The target was an anti-sigma factor antagonist from Alphaproteobacteria.

Target sequence: MNMTEEMRGEVLVLRLAEARLDASKAPALREELIRRVEAGHDRIVLDLSATEFMDSSGLGALVSGLKRMGARGTLAIAGAQGAVARLFQLTRMDRVFALHPSTDAALAQFGV

Starting nanobody, numbered sequentially along the chain: EVQLVESGGGLVQAGGSLRLSCVASGITLSDSVNAWYRQPPGNERDWVATILDDVTVYADSVKGRFTVSRDNAKNTLYLQMNSLEPEDTATYYCWDFLGNIWGQGTLVTVSS

The predicted pose of the binder on its target:
């Protein structure tokens, strides 16, 4: 999975370099998210600015990560645009995930 | 043929309960995002609830009173409606994202 990671204070920033998050990539994304949650990260920013398409499989991977974090963790989504942003809105998953226009905006909410 | 069929509507007294069902054929609900919408008489179709995997989200007007669920073995979406109020009177529709398909609706009338 093409992804970079960076710690900004206690916040883990994951930058996805995949243009499409569909059934072919969703399993890998789910595993990467769960692995970091299990390693103790409870504040994660996932930057989707390079992603041009996502379907329900991709959303399911995000949901898996969120469920693994539990009530005290935060999975913030940054940079969702175009079809990806519309998917969150149409499904009303914009009420489940904290959406931000950019990684910098998401980090500001964490005080970083 | 891809089809969603709602049932379980009817006349109920305020404070009562009702359980709606939506049976899918030709598609698999568990692969998708599913939702309930309602259309009050003379009004636009309003979002009620969404389910993806085991994550659910609700409109503020129904939160705490309605529960959306899915039985994957029966390929059926449910809406449990409790503490019904006259303003819940509407035709209730189920929706599947991947198929972009609606059922024909089931009428719920809540009398005071």
């Amino acid at each position: 999975m093409n992804m970079t990671e960076e710690m900004r204070g206690e916040v883990l920033v994951l930058r996805l370099a995949e243009a499409r998050l569909d059934a072919s990539k969703a399993p890998a994304l789910r595993e990467e998210l769960i692995r970091r949650v299990e390693a103790g990260h409870d504040r994660i920013v996932l930057d989707l600015s390079a992603t041009e398409f996502m379907d329900s499989s991709g959303l399911g991977a995000l949901v898996s990560g969120l469920k693994r974090m539990g009530a005290r963790g935060t999975l913030a989504i940054a940079g969702a645009q175009g079809a990806v942003a519309r998917l969150f809105q149409l499904t009303r998953m914009d009420r489940v995930f904290a959406l931000h226009p950019s990684t910098d905006a998401a980090l500001a909410q964490f005080g970083v | 043929e891809v089809q969603l069929v709602e049932s379980g509507g009817g006349l109920v007294q305020a404070g009562g309960s009702l359980r709606l069902s939506c049976v899918a054929s030709g598609i698999t609900l568990s692969d998708s995002v599913n939702a309930w919408y309602r259309q009050p008489p003379g009004n636009e179709r309003d979002w009620v609830a969404t389910i993806l995997d085991d994550v659910t989200v609700y409109a503020d007007s129904v939160k705490g009173r309605f529960t959306v669920s899915r039985d994957n073995a029966k390929n059926t979406l449910y809406l449990q409606m409790n503490s019904l109020e006259p303003e819940d009177t509407a035709t209730y529709y189920c929706w599947d994202f991947l198929g972009n398909i609606w059922g024909q609706g089931t009428l719920v009338t809540v009398s005071s």

All structures and binding outcomes here are computed predictions, with no affinity measurements behind them.

The first step combined D53E in the nanobody's CDR2 with F97L in CDR3. Asp53 had only grazed the target's Gly60, while Phe97 lay against its Leu87 and Thr91. Predicted affinity increased, and the variant became the reference, the design to beat. Glu53 formed a salt bridge with the target's Arg30, probably thanks to its longer reach. Leu97 kept only the Leu87 contact, and the binder's Trp95 settled against the target's Leu90.

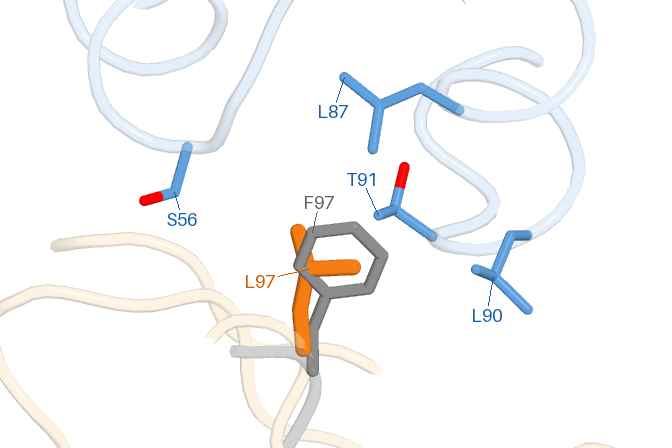
F97L near target Ser56, Leu87, Leu90 and Thr91, with the old side chain gray, the new one orange and the target blue. These views use one predicted model apiece and draw its polar contacts as dashes; the text goes by what most predictions agree on, which may be fewer bonds.

Next came V33F in CDR1 and Y58W in CDR2. Val33 had rested on the target's Thr91, and Tyr58 made a backbone hydrogen bond to its Arg95. Computed binding fell sharply, leaving no reliable pose. Both replacements were bulkier, so crowding was a possible cause.

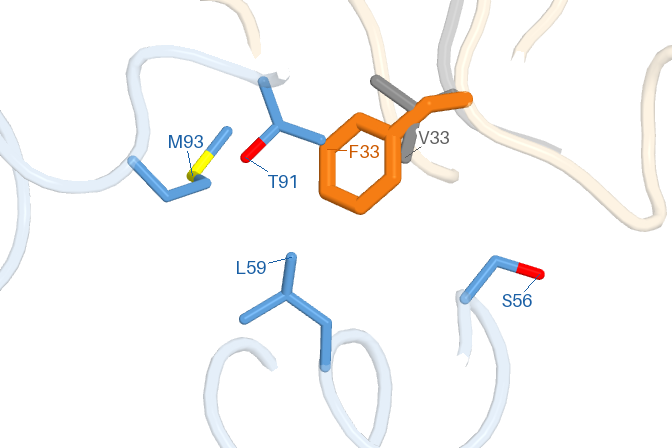
V33F beside target Ser56, Leu59, Thr91 and Met93.

Step three paired S32N in CDR1 with V55A in CDR2. Ser32 had brushed the target's Ser56, while Val55 sat against its Val63, Lys67 and Val96. The variant was predicted to bind far worse and could not be placed with confidence. Trimming valine to alanine may have removed useful hydrophobic contact.

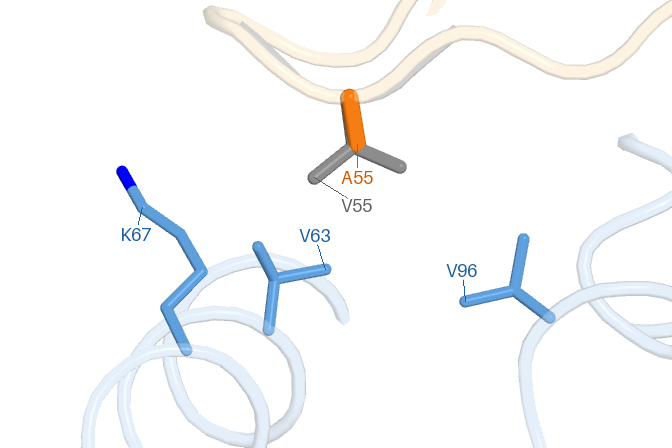
V55A overlaid on the earlier pose, with target Val63, Lys67 and Val96.

L98E and N100D changed CDR3 residues that had no steady hold on the target. Computed binding went up, and both substitutions entered the reference. Glu98 nestled against the target's Ser56, hydrogen bonding to its side chain and backbone, while the binder's Val33 took over from Asp31 in making a backbone hydrogen bond to that serine. These bonds apparently outweighed the like charge of the target's nearby Asp55. Asp100 made no lasting contact, so Glu98 was the likelier contributor, though it was never tested alone.

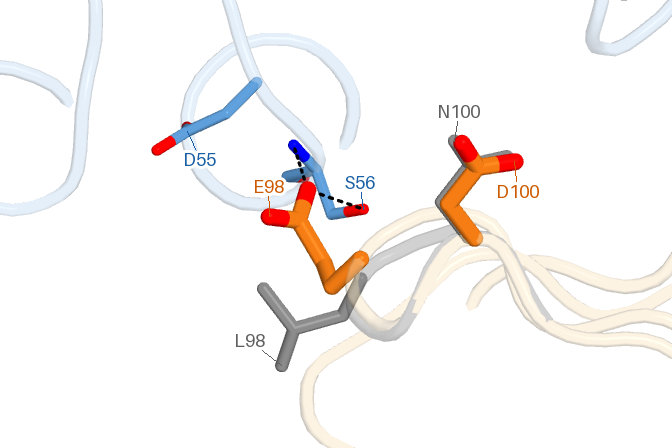
L98E and N100D, shown with target Asp55 and Ser56.

L97Y and E98H then replaced the leucine on the target's Leu87 and the glutamate bonded to its Ser56. The modelled interface deteriorated badly. Tyr97 reached both Leu87 and Thr91 on the target, but His98 found no stable partner, and the Ser56 backbone bond reverted from the binder's Val33 to Asp31. The extra packing did not seem to repay the lost glutamate bonds.

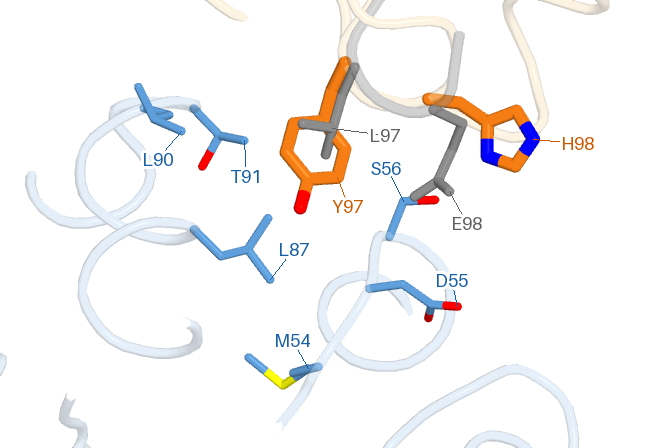
L97Y and E98H among target Met54, Asp55, Ser56, Leu87, Leu90 and Thr91.

Step six tried L97Y again, at the contact with target Leu87, now alongside L52D in CDR2. Leu52 had lain against the target's Leu59, Val63 and Met93. Predicted affinity dropped steeply, and no trustworthy pose emerged. Burying a charge in that greasy patch would probably be costly, though the tyrosine may have shared the blame.

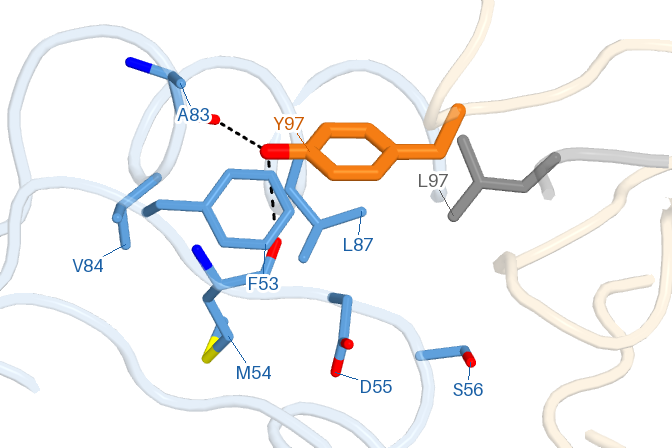
L97Y with target Phe53, Met54, Asp55, Ser56, Ala83, Val84 and Leu87.

V57I and Y58N altered neighbors in CDR2. Val57 had touched the target's Arg95 and Val96, while Tyr58 by now only skimmed Arg95. The pair was predicted to weaken binding. Ile57 traded the target's Arg95 for Arg92, Asn58 stayed marginal, and the binder's Val55 lost touch with target Val96. The larger isoleucine may have nudged the loop out of place.

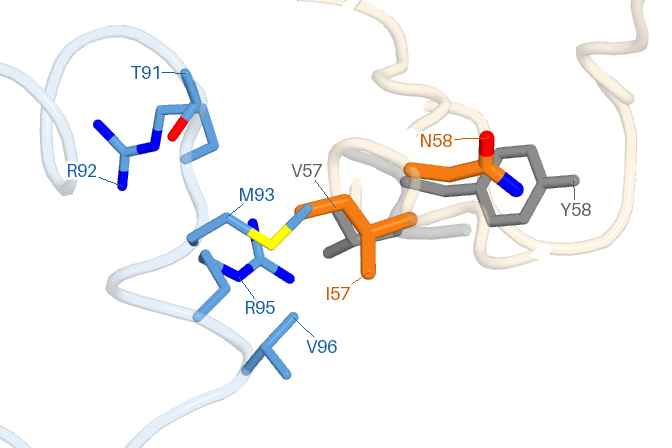
V57I and Y58N facing target Thr91, Arg92, Met93, Arg95 and Val96.

In step eight, S32L accompanied L52D, replacing the serine at the edge of the target's Ser56 and the leucine on its Leu59, Val63 and Met93. Computed binding went down heavily, again without a dependable pose. Aspartate at 52 had now fared poorly with different partners, adding to the suspicion that this patch rejected charge.

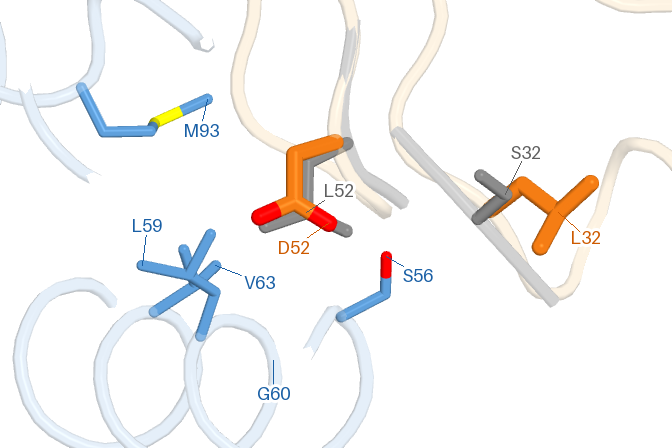
L52D and S32L overlaid on the earlier pose, with target Ser56, Leu59, Gly60, Val63 and Met93.

S32A and L52M made milder changes at the same Ser56 fringe and hydrophobic patch of the target. The design was predicted to bind much worse. Ala32 had no steady contact, and Met52 shifted onto the target's Ser56, Leu59 and Gly60, leaving Val63 and Met93. The binder also lost Val33's hydrogen bond and Glu53's salt bridge. Leucine's shape may have mattered as much as its greasiness.

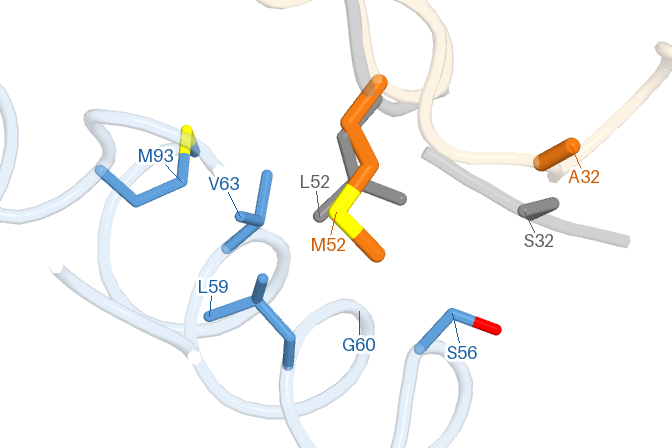
L52M and S32A near target Ser56, Leu59, Gly60, Val63 and Met93.

Step ten introduced V33H and Y58Q. Val33 had bonded through its backbone to the target's Ser56 and leaned on Thr91, while Tyr58 lightly touched its Arg95. Predicted affinity decreased greatly. His33 kept the Thr91 contact but lost the bond, and Gln58 drifted clear. The binder's Thr50 also lost its hydrogen bond to the target's Thr91 backbone, suggesting that the larger histidine disturbed its surroundings.

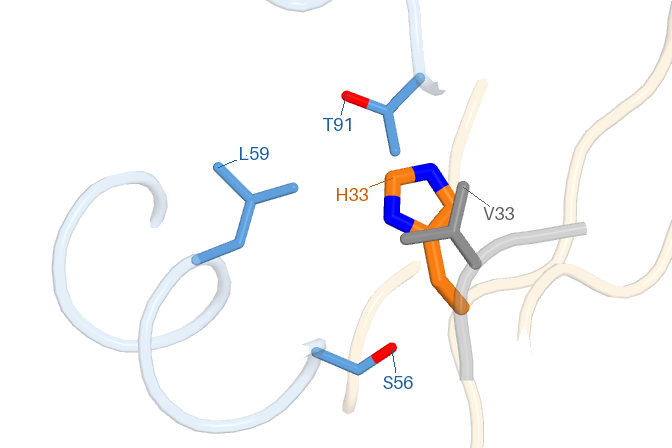
V33H beside target Ser56, Leu59 and Thr91.

S32H and E98L both affected residues at the target's Ser56, which Ser32 grazed and Glu98 hydrogen bonded. The modelled interface became far poorer. Neither new side chain held a contact, and Val33's backbone bond disappeared from the binder too. Leucine removed the like-charge pairing with the target's Asp55, but its inability to hydrogen bond through its side chain probably mattered more.

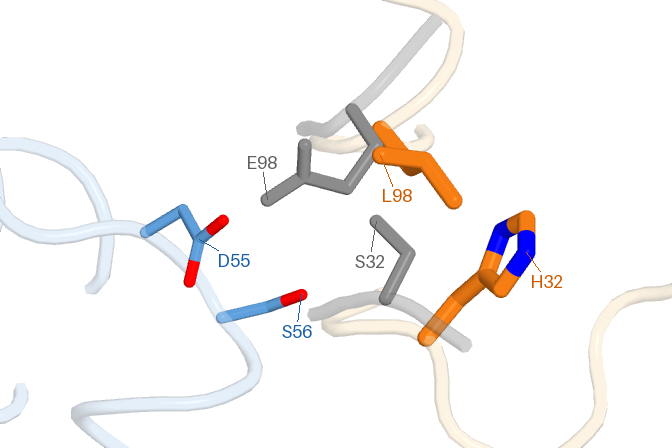
E98L and S32H with target Asp55 and Ser56.

Next, W95Y and E98R changed the CDR3 tryptophan on the target's Leu90 and the glutamate on its Ser56. They were predicted to weaken binding severely. The smaller Tyr95 scarcely reached Leu90. Arg98 might have been expected to pair with the target's Asp55, yet it made no steady contact. This site appeared to value a well-placed hydrogen bond acceptor above an opposite charge.

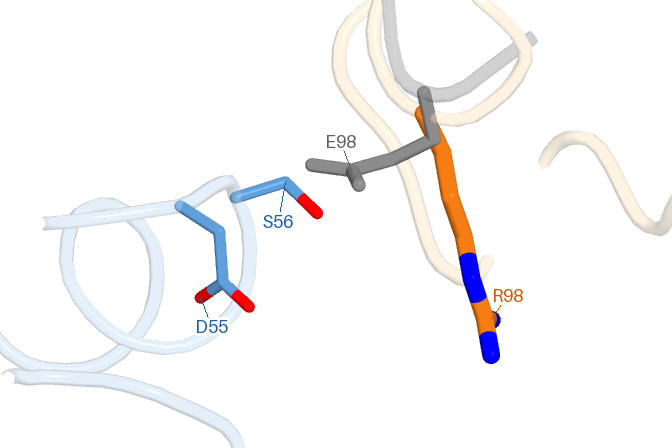
E98R near target Asp55 and Ser56.

Step thirteen combined D54W and Y58F in CDR2. Asp54 had formed a salt bridge with the target's Lys67, and Tyr58 lay just within reach of its Arg95. Computed binding stayed about level, so the reference was kept. Trp54 spread over the target's Val63 and Lys67, Phe58 made a backbone hydrogen bond to Arg95, and the binder's Val55 lost its Lys67 contact. The gains may simply have offset the losses.

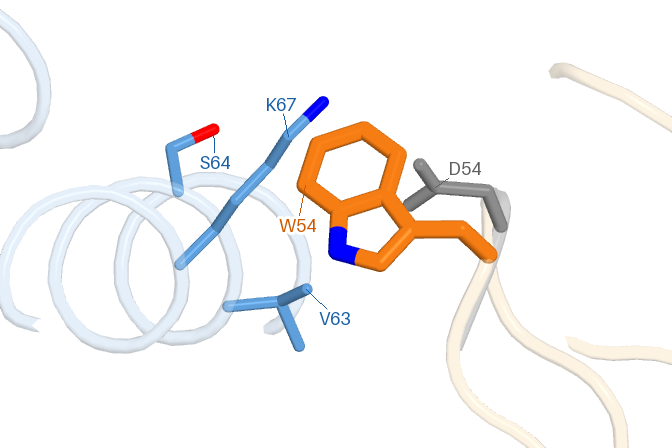
D54W with target Val63, Ser64 and Lys67.

S32I and L52Y enlarged the serine near the target's Ser56 and the leucine on its Leu59, Val63 and Met93. Predicted affinity fell a long way. Ile32 remained peripheral, while Tyr52 bonded to the target's Gly60 backbone and lay on Gly60 and Val63, abandoning Leu59 and Met93. Although the binder's CDR3 gained packing, its Val33 bond and Glu53 salt bridge vanished. The ring was perhaps too large for leucine's place.

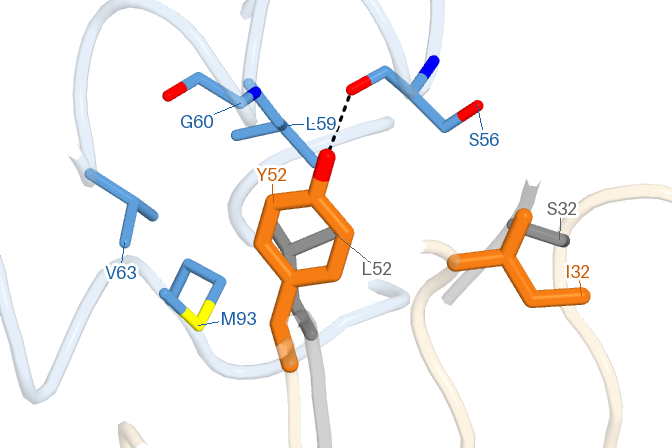
L52Y and S32I among target Ser56, Leu59, Gly60, Val63 and Met93.

V33Q and E53W replaced the valine at the target's Ser56 and Thr91 and the glutamate paired with its Arg30. The result was predicted to bind far worse, with no credible pose. Glutamine continued the poor showing of larger residues at 33, though the bulky tryptophan could also have been responsible.

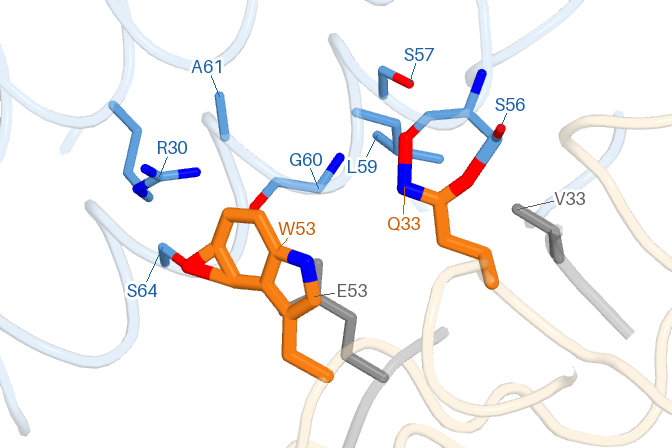
E53W and V33Q with target Arg30, Ser56, Ser57, Leu59, Gly60, Ala61 and Ser64.

Step sixteen brought T50S and E53L to CDR2. Thr50 had hydrogen bonded to the target's Thr91 backbone, and Glu53 held the salt bridge to its Arg30. The modelled interface improved, making this the new reference. Ser50 preserved the bond, and Leu53 settled on the target's Gly60 and Val63, while the binder's Leu52 let go of target Met93. Covering that nonpolar helix surface may have been worth more than the salt bridge, although the substitutions were not separated.

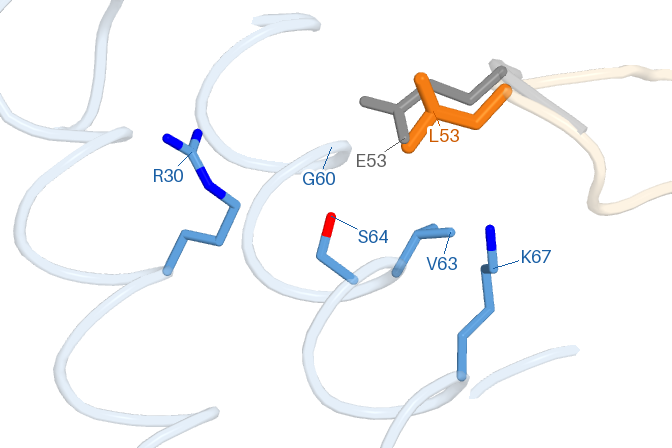
E53L near target Arg30, Gly60, Val63, Ser64 and Lys67.

S50Y and E98L replaced the side chains hydrogen bonded to the target's Thr91 backbone and Ser56, respectively. Computed binding plunged, and the pose became uncertain. Tyrosine probably could not fit where a small hydroxyl residue had, and leucine could not reproduce the glutamate's bonds.

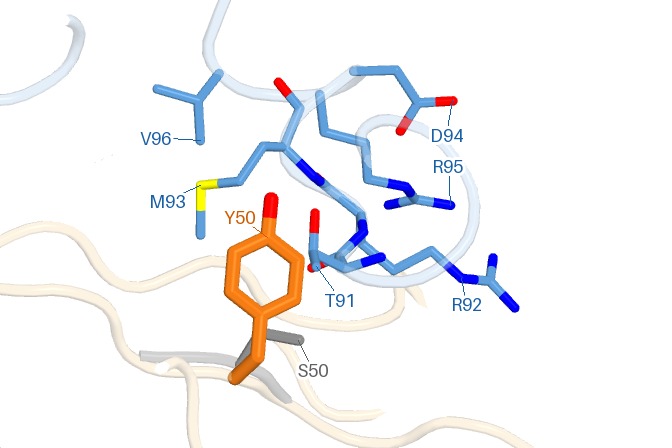
S50Y overlaid on the earlier pose, with target Thr91, Arg92, Met93, Asp94, Arg95 and Val96.

V33K and L97M changed the valine at the target's Ser56 and Thr91 and the leucine on its Leu87. Predicted affinity decreased sharply, with no convincing placement. A long, charged lysine in valine's compact site seemed the likelier cause, but methionine could not be cleared.

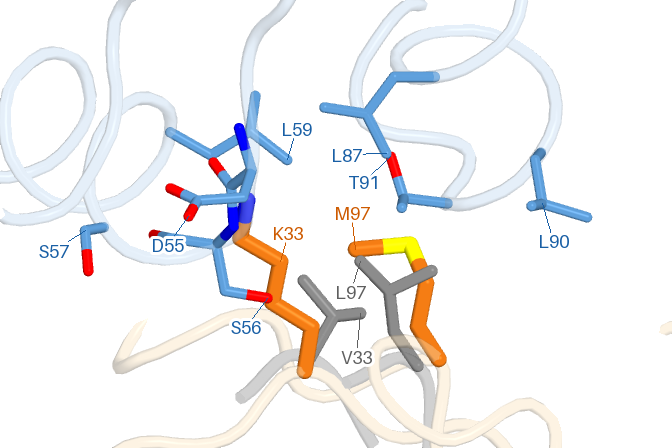
L97M and V33K overlaid on the earlier pose, with target Asp55, Ser56, Ser57, Leu59, Leu87, Leu90 and Thr91.

The best design was therefore the one from step sixteen, carrying T50S, D53L, F97L, L98E and N100D relative to the start. It was predicted to bind far better than the original nanobody, with a confidently modelled interface.

Final sequence: EVQLVESGGGLVQAGGSLRLSCVASGITLSDSVNAWYRQPPGNERDWVASILLDVTVYADSVKGRFTVSRDNAKNTLYLQMNSLEPEDTATYYCWDLEGDIWGQGTLVTVSS

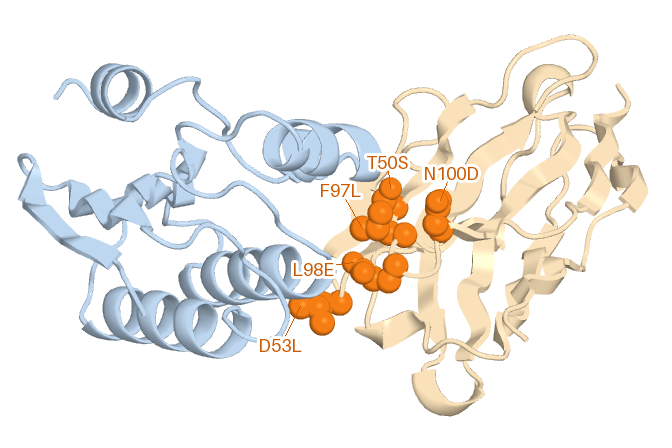
The final complex, with the target pale blue, the binder pale orange and the changed side chains as orange spheres.

The predictions favored a binder that covered this target's helices with modest hydrophobic side chains. Leucines at binder positions 52 and 53 and valine at 55 covered the target's Leu59, Gly60, Val63 and Val96, while the binder's Trp95 and Leu97 met target Leu90 and Leu87. Polar anchors surrounded this packing: Glu98 and the Val33 backbone at the target's Ser56, and a small hydroxyl residue at 50 at its Thr91 backbone. The binder's Trp47 and Val57 lay on the target's Arg92 and Arg95, with the latter also held by binder Asp60 and the Tyr58 backbone. At target Lys67, either aspartate or tryptophan at binder position 54 seemed acceptable.

The predictions disfavored larger residues at binder position 33, charge or altered shape at 52, shrinking 55, a ring at 50 and giving up Glu98. Every variant that replaced Ser32 also fared poorly, which its faint contact did not explain. Since substitutions always came in pairs, the patterns that recurred with different partners deserve the most trust.